# Mutating a minibinder against a Uma2 family endonuclease

The starting design is a 64-residue helical minibinder that lays its first two helices, and the loop between them, against a Uma2 family endonuclease from Prosthecobacter sp. All structures and changes in binding described here come from computation, and no experiment has checked them.

Target sequence: MVATASIAELPLARITCEKYHALIQSGAFTEDDRLELINGYLVQKMSIGPNHAGAVKALNFLLNRRLGDRAIVAVQDPITINEYSEPEPDIVIARFRDDFYRQSHPGPGDVILVIEVADSSLSYDLTAKIPLYAAAGIPEAWLVNLNARQMTVFRQPEGAAYTQSEVFKDGDTVAVPGFADVTLRMDELGI

Starting binder: SLTLVEMAEAILQAAPNGNPKMRRKILRLVRDALREANEEEREEIREIVEQYKEYFPDVKIFDR

The predicted pose of the binder on its target:
Amino acid sequence: MVATASIAELPLARITCEKYHALIQSGAFTEDDRLELINGYLVQKMSIGPNHAGAVKALNFLLNRRLGDRAIVAVQDPITINEYSEPEPDIVIARFRDDFYRQSHPGPGDVILVIEVADSSLSYDLTAKIPLYAAAGIPEAWLVNLNARQMTVFRQPEGAAYTQSEVFKDGDTVAVPGFADVTLRMDELGI
Amino acid sequence: SLTLVEMAEAILQAAPNGNPKMRRKILRLVRDALREANEEEREEIREIVEQYKEYFPDVKIFDR
């Protein structure tokens, strides 16, 4: 509950990433349960509809084509933020590694960009996930708001907030940070 | 590895944002843990379950 927009200040016990991994290894939960660990709490991610899935597919396709071997594009895979947080962002652009992170999930220093695609999850993304990325020092996060048909780019993390944001709409173009030649038009994402 | 109490606590944390299918799965897993627990563990698990009772309003197995 604490990890959702509707959850107040209930003092629930926090789970470490170590205990979370042990729970998964026990077989109690599977990938079909769609869980992530946020600030020590297990949160079931909202259902994915075709519009959300389509935006993620487009991002995956376009980013891989335009980045090539300069970075790794991860889709709905974990990143390990700290002892209590292992979210599964819709898209991560991570620094290239020859092992493709087979030894360990990307940490905050490995992450160039996090992208969240929100259909029904907007409040959760804004109140739990974006602040988490800022507190981890992830330099830039994108939030694609499918219902509002716009994307917000968050920059300059300070504590649990990004101090700068910019809204992109149909017709606008955004560049991947660090790769000025890797651009996306908003209409390519269905915005 | 997890103890039975730790497993039950972790499983119950998925209830607040869980859909009805997830909450039914949580009930089954907690019930299994209670079945395997000794008396001290069972009491501890029941205390934890009490913290999550609002997500299981029609379930009597957690009432005292």
């Amino acid at each position: 509950m604490v990890a959702t927009a509707s959850i107040a200040e209930l003092p629930l016990a926090r789970i470490t990433c170590e205990k979370y991994h042990a729970l998964i290894q026990s077989g109690a939960f599977t990938e079909d349960d769609r869980l992530e660990l946020i600030n020590g709490y297990l949160v079931q991610k909202m259902s994915i509809g075709p519009n959300h899935a389509g935006a993620v597919k487009a991002l995956n396709f376009l980013l891989n084509r335009r980045l090539g071997d300069r970075a790794i594009v991860a889709v709905q895979d974990p990143i390990t933020i700290n002892e209590y947080s292992e979210p599964e962002p819709d898209i991560v652009i991570a620094r290239f590694r020859d092992d493709f992170y087979r030894q360990s999930h990307p940490g905050p220093g490995d992450v160039i960009l996090v992208i969240e695609v929100a259909d029904s999850s907007l409040s959760y993304d804004l109140t739990a996930k974006i602040p988490l990325y800022a507190a981890a020092g992830i330099p830039e996060a994108w939030l694609v708001n499918l219902n509002a048909r716009q994307m917000t780019v968050f920059r300059q993390p300070e504590g649990a907030a990004y101090t700068q944001s910019e809204v992109f709409k149909d017709g606008d173009t955004v560049a991947v940070p660090g790769f000025a030649d890797v651009t996306l038009r908003m209409d390519e994402l269905g915005i | 590895s997890l103890t039975l109490v730790e497993m039950a606590e972790a499983i119950l944390q998925a209830a607040p944002n869980g859909n009805p299918k997830m909450r039914r799965k949580i009930l089954r897993l907690v019930r299994d843990a209670l079945r395997e627990a000794n008396e001290e563990e069972r009491e501890e698990i029941r205390e934890i379950v009490e913290q999550y009772k609002e997500y299981f309003p029609d379930v009597k197995i957690f009432d005292r």

Helix 1 rests on the target's Ile15, Leu23 and Phe29 and reaches the strand around Leu42. The loop follows that strand to target Gln44, helix 2 covers target Ala28, Phe29 and Asp33, and helix 3 touches target Leu12. Each round mutates the parent, meaning the best binder so far.

## Round 1: Pro16Ala and Gly18Arg

In the binder's loop, Pro16 makes no lasting target contact and Gly18 grazes target Gln44. What happens when they become alanine and arginine?

The variant ranks far lower, and the parent stays. No reliable pose emerges. Proline restricts a backbone and glycine permits unusual turns, so either mutation could disturb the loop's shape.

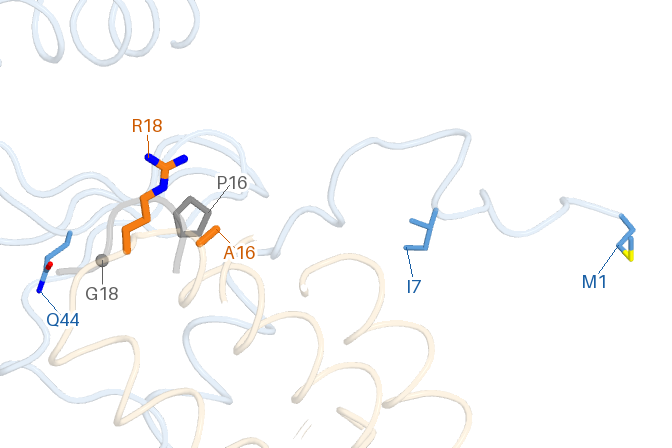
Pro16Ala and Gly18Arg with target Met1, Ile7 and Gln44; in close-ups, old side chains are gray, new ones orange and target residues blue. Dashes in these pictures mark polar contacts in a single prediction; the text goes by what most predictions agree on, which may be fewer bonds.

## Round 2: Asn19Arg and Glu54Pro

Binder Asn19 hydrogen-bonds through its backbone to target Gln44, while Glu54 in helix 3 has no steady target partner. How do arginine and proline fare here?

Predicted binding is about unchanged, so the parent is kept. Arg19 retains the backbone bond, packs against target Gln44 and bonds to the backbone of target Lys45. Repulsion from nearby target Arg34 and the loss of binder Glu6's salt bridge may offset these gains. Pro54 stays off the target.

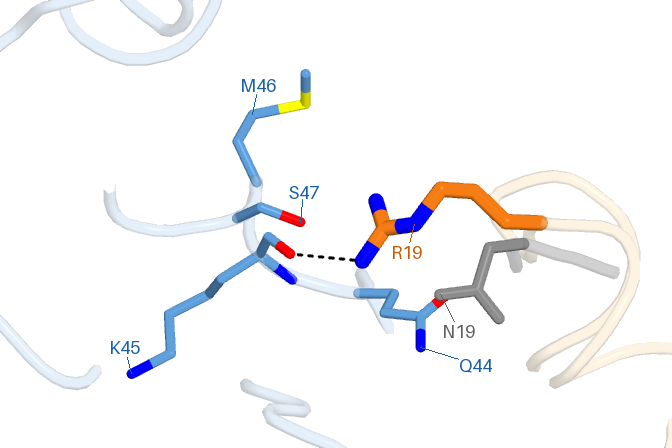
Asn19Arg with target Gln44, Lys45, Met46 and Ser47.

## Round 3: Lys25Met

Lys25 in helix 2 forms a salt bridge with target Asp33, hydrogen-bonds to the backbone of target Ala28 and leans on target Phe29. What does methionine do in its place?

It is predicted to diminish binding sharply and is discarded. The binder cannot be placed with confidence. Methionine has similar reach but no charged amino group, which suggests that lysine's polar tip matters.

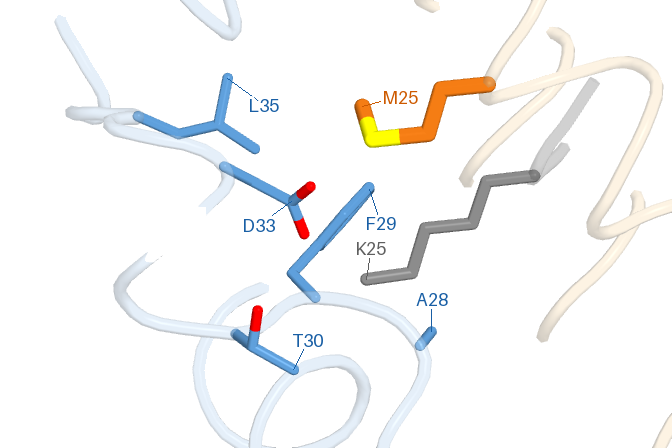
Lys25Met with target Ala28, Phe29, Thr30, Asp33 and Leu35.

## Round 4: Ile11Trp and Asn17Glu

Ile11 in helix 1 sits against target Leu23 and Phe29, and the loop's Asn17 lies on target Val43. What follows from a larger side chain at one and a charge at the other?

The pair is expected to hurt, and the parent stands. The pose becomes uncertain. Tryptophan may crowd the hydrophobic patch, or glutamate may be poorly suited to lie against valine.

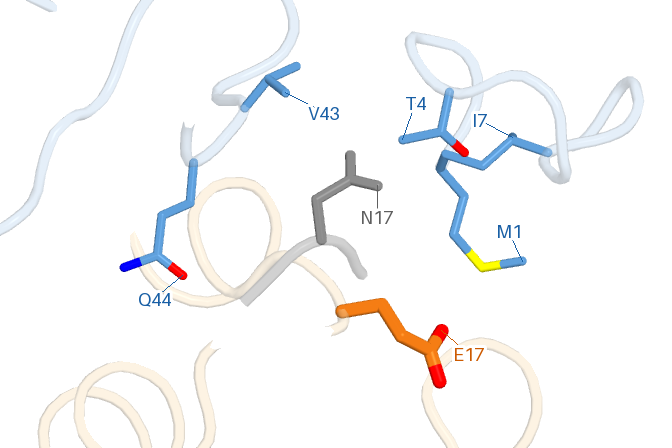
Asn17Glu, laid onto the parent's pose, with target Met1, Thr4, Ile7, Val43 and Gln44.

## Round 5: Met7His, Ala10Tyr and Gly18His

Binder Met7 brushes target Leu23, Ala10 packs against target Ile15, and Gly18 skims target Gln44. How does the design respond to rings at all three positions?

It ranks lower and is set aside. Without a trustworthy pose, the cause is unclear. Tyrosine could be too large for alanine's space, and the loop again loses its glycine.

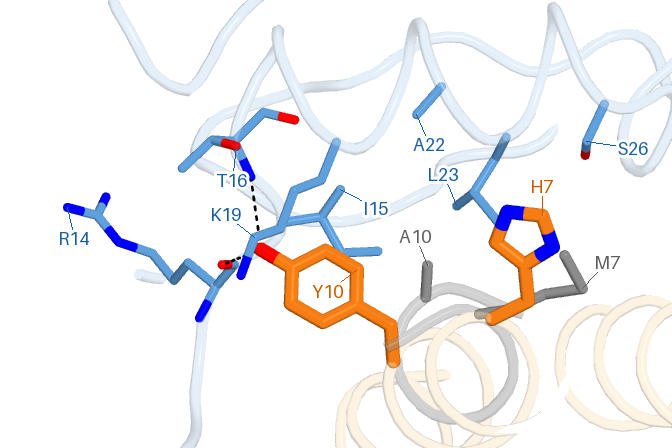
Ala10Tyr and Met7His with target Arg14, Ile15, Thr16, Lys19, Ala22, Leu23 and Ser26.

## Round 6: Leu2Asn and Lys25Leu

Near the binder's N-terminus, Leu2 covers target Lys19, Ala22 and Leu23, while Lys25 pairs with target Asp33. What if the first turns polar and the second hydrophobic?

A steep fall in binding is predicted, and neither mutation is kept. No dependable arrangement is found. Losing the lysine could suffice, given round 3, so the effect of Leu2Asn remains unknown.

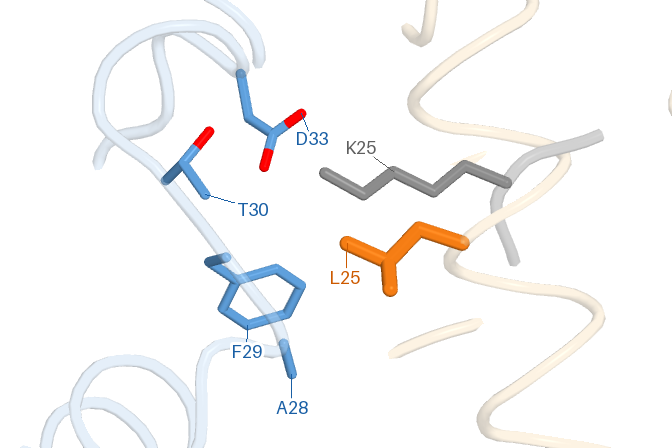
Lys25Leu with target Ala28, Phe29, Thr30 and Asp33.

## Round 7: Ala33Leu

The binder's Ala33, in helix 2, has no regular contact with the target. Does leucine there make a difference?

The mutation is expected to help, and this variant becomes the parent. Leu33 also stays off the target, but other contacts move. Binder Ala10 trades target Ile15 for Leu23, Ile11 reaches target Ala28, and Gln13 adds a bond to the backbone of target Gly40. Binder Glu6 loses its salt bridge to target Lys19. The effect looks indirect, perhaps arising from packing between the binder's helices.

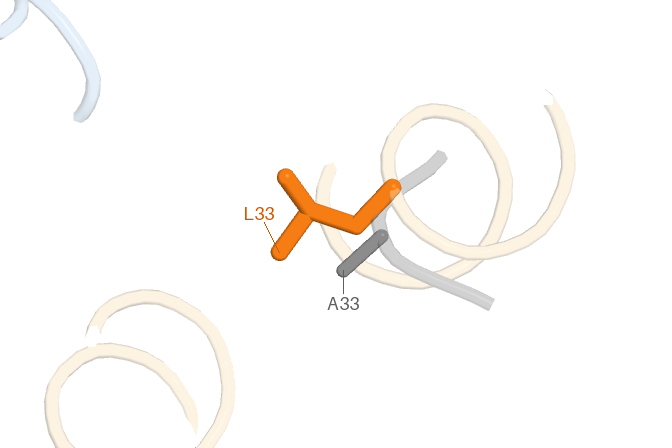
Ala33Leu, with no target residue close enough to be drawn.

## Round 8: Met7Glu, Ile11Val and Gln13Asn

Along helix 1, Met7 grazes target Leu23 and Ser26, and Ile11 meets target Leu23, Ala28 and Phe29. Gln13 bonds to the backbone of target Ala13, Gly40 and Leu42 and packs against Ile15 and Tyr41. What comes of an acid at 7 and shorter side chains at 11 and 13?

Together they are predicted to boost binding greatly, and all three are carried forward. Glu7 remains peripheral, Val11 holds target Leu23 and Phe29, and Asn13 preserves glutamine's contacts. Binder Glu9 now touches target Ala13, while Asn17 and Asn19 gain hydrogen bonds to target Gln44. Shorter side chains may let the helix and loop settle closer, though no single mutation can be credited.

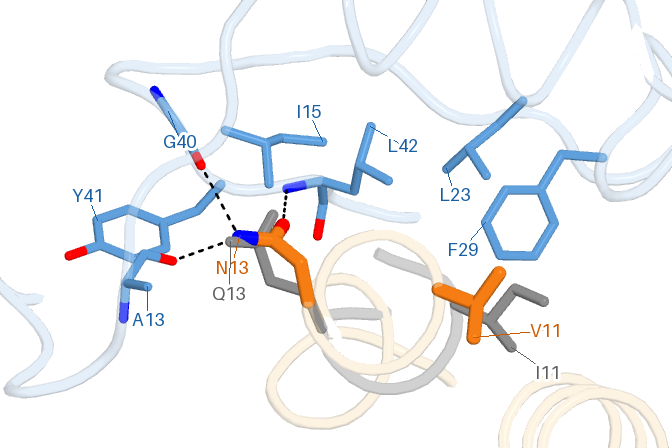
Gln13Asn and Ile11Val with target Ala13, Ile15, Leu23, Phe29, Gly40, Tyr41 and Leu42.

## Round 9: Ala10Leu

Binder Ala10 now rests against target Leu23. How does a larger hydrophobic residue do?

Leucine ranks lower, so alanine stays. Leu10 touches target Ile15, Lys19 and Leu23, and binder Glu6 regains its salt bridge. However, binder Leu2 and Val11 lose target Leu23, and Glu9 loses target Ala13. The extra bulk probably props its neighbours away from the surface, which would also fit tyrosine in round 5.

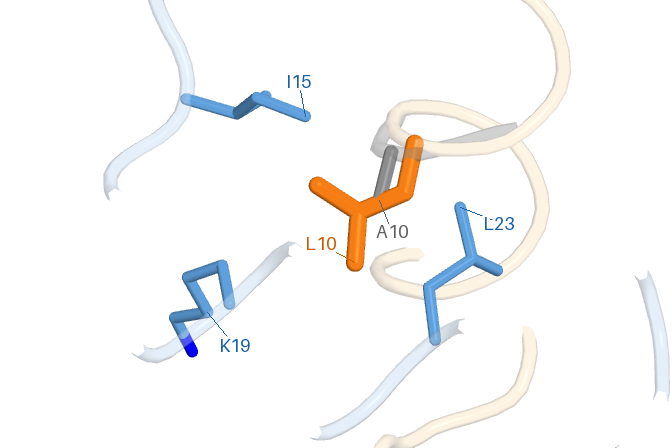
Ala10Leu with target Ile15, Lys19 and Leu23.

## Round 10: Asn19Ser and Ile61Ser

Binder Asn19 bonds to target Gln44 through both backbone and side chain, while Ile61, near the C-terminus, makes no persistent target contact. What does serine at both positions bring?

The variant ranks higher and takes over as parent. Ser19 makes the same bonds, and Ser61 remains away from the target. The contacts do not explain the gain, which could come from either mutation.

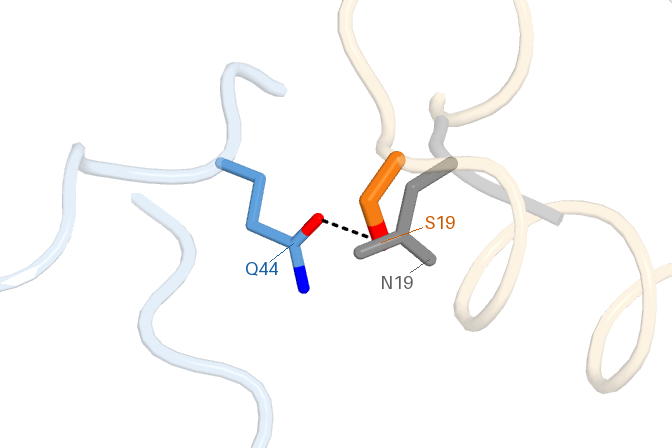
Asn19Ser with target Gln44.

## Round 11: Glu6Arg and Asn17Tyr

Binder Glu6 now only brushes target Lys19. Asn17 lies on target Val43 and shares a backbone-to-backbone hydrogen bond with Gln44. What is the effect of arginine and tyrosine?

They are expected to hurt badly and are dropped. The modelled complex is no longer reliable. Arg6 may repel target Lys19, or tyrosine may distort the loop; both replacements of Asn17 so far have accompanied an uncertain pose, although neither came alone.

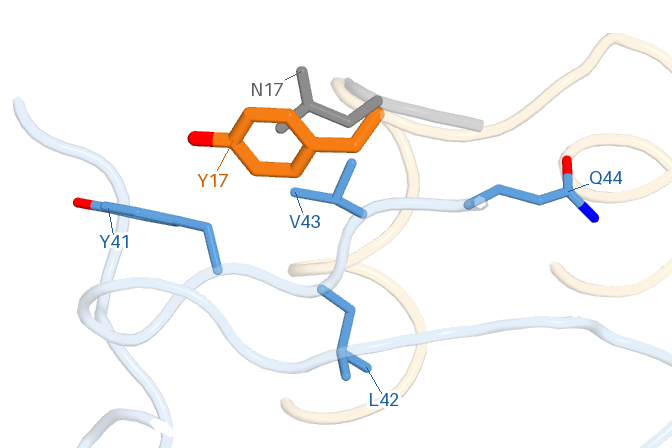
Asn17Tyr, laid onto the parent's pose, with target Tyr41, Leu42, Val43 and Gln44.

## Round 12: Glu6Leu, Tyr52Asn and Lys53Gln

Binder Glu6 lies at the edge of target Lys19. In helix 3, Tyr52 packs against target Leu12, and Lys53 has no steady target partner. Where do these three mutations leave the design?

It ranks much lower, leaving the parent in place. The pose shifts, none of the new residues holds onto the target, and binder Leu2 loses target Lys19, Ala22 and Leu23. Removing the tyrosine ring may release a hydrophobic support, but the other mutations could contribute.

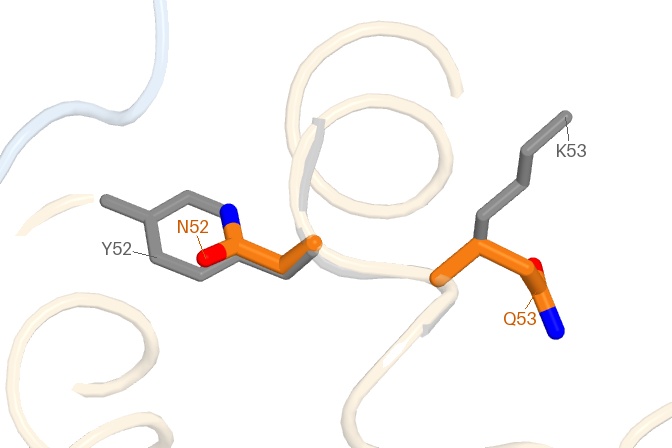
Tyr52Asn and Lys53Gln, with the old binder laid onto the new pose and no target residue close enough to be drawn.

## Round 13: Val11Leu

Binder Val11 sits on target Leu23 and Phe29. Does one more carbon matter?

The variant ranks about level with the parent, and valine is retained. Leu11 touches the same residues, while binder Ala10 gains target Ile15 and Lys25 loses its packing against target Asp33. This patch seems to accept aliphatic side chains of somewhat different sizes.

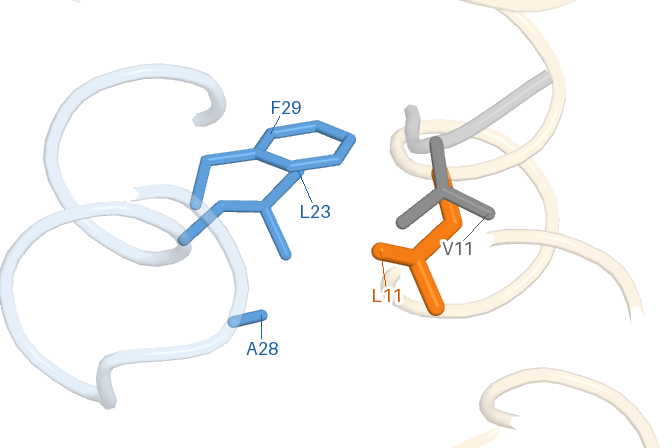
Val11Leu with target Leu23, Ala28 and Phe29.

## Round 14: Glu9Asp

Glu9 in helix 1 packs against target Ala13. What happens with the same charge on a shorter side chain?

Aspartate is predicted to diminish binding and is not adopted. Asp9 has no steady target contact, presumably because it falls short. Aspartate also favors helices less than glutamate does.

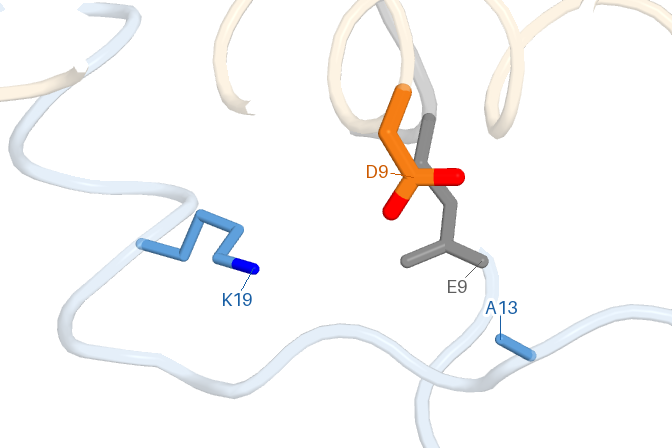
Glu9Asp with target Ala13 and Lys19.

## Round 15: Lys25Glu

Binder Lys25 still engages target Asp33 and the backbone of Ala28. What does reversing its charge do?

The reversal is expected to hurt severely, so lysine remains. No convincing pose is found. Glutamate likely repels target Asp33, but uncharged replacements also ranked far lower, pointing to the missing positive group as the shared cause.

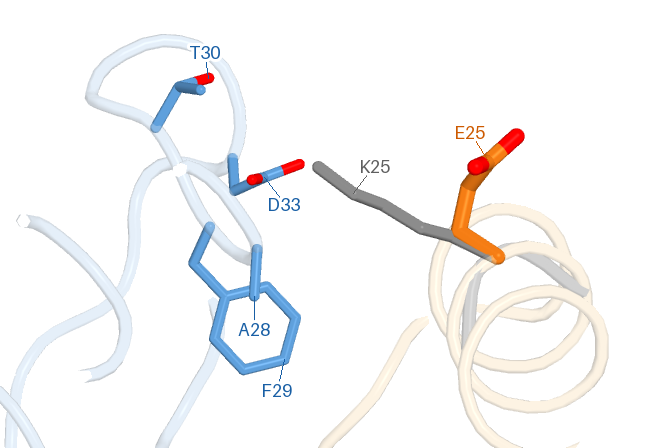
Lys25Glu, laid onto the parent's pose, with target Ala28, Phe29, Thr30 and Asp33.

## Round 16: Met22Lys

Met22 in helix 2 nestles among target Phe29, Asp33, Leu35 and Gln44. How does lysine fare with that aspartate nearby?

It ranks far below the parent and is rejected. The binder's placement becomes doubtful. Burying a charge against phenylalanine and leucine probably costs more than any pairing with the aspartate could repay.

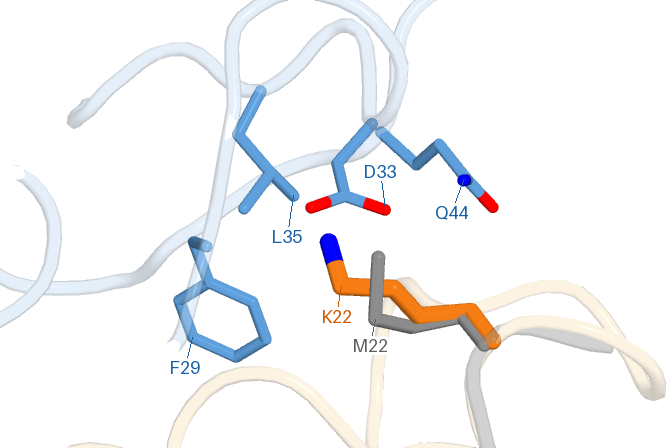
Met22Lys, laid onto the parent's pose, with target Phe29, Asp33, Leu35 and Gln44.

## The resulting design

The best design overall comes from round 10 and carries Met7Glu, Ile11Val, Gln13Asn, Asn19Ser, Ala33Leu and Ile61Ser. It ranks far higher than the start, with a confidently predicted interface.

Final binder: SLTLVEEAEAVLNAAPNGSPKMRRKILRLVRDLLREANEEEREEIREIVEQYKEYFPDVKSFDR

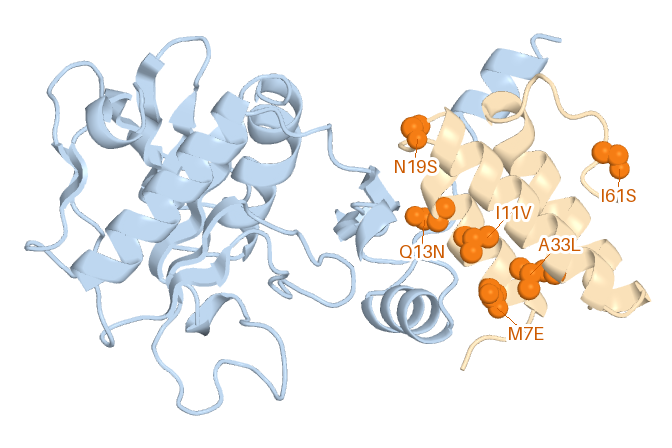
The whole final complex, with the target pale blue, the binder pale orange and side chains that differ from the start as orange spheres.

## What this target wants

The predictions favor a binder that covers the hydrophobic surface around target Leu23, Phe29 and Leu35 without crowding it. That means alanine at binder position 10, a modest aliphatic residue at 11 and methionine at 22. Binder Leu2 and Tyr52 add packing at the edges, though neither was mutated alone.

Among polar contacts, the clearest preference is for lysine at 25, facing target Asp33 and the backbone of Ala28. The best design also uses Asn13 to bond to the backbone of target Ala13, Gly40 and Leu42, and Asn17 and Ser19 to hold target Gln44. Glutamate at 9 supplies the reach to target Ala13, and leucine at 33 appears to help from outside the interface.

The predictions argue against removing the positive charge at 25, placing one at 22, enlarging 10 or shortening 9. More tentatively, because those mutations came in groups, they discourage tryptophan at 11 and changes to the loop's Pro16, Asn17 and Gly18.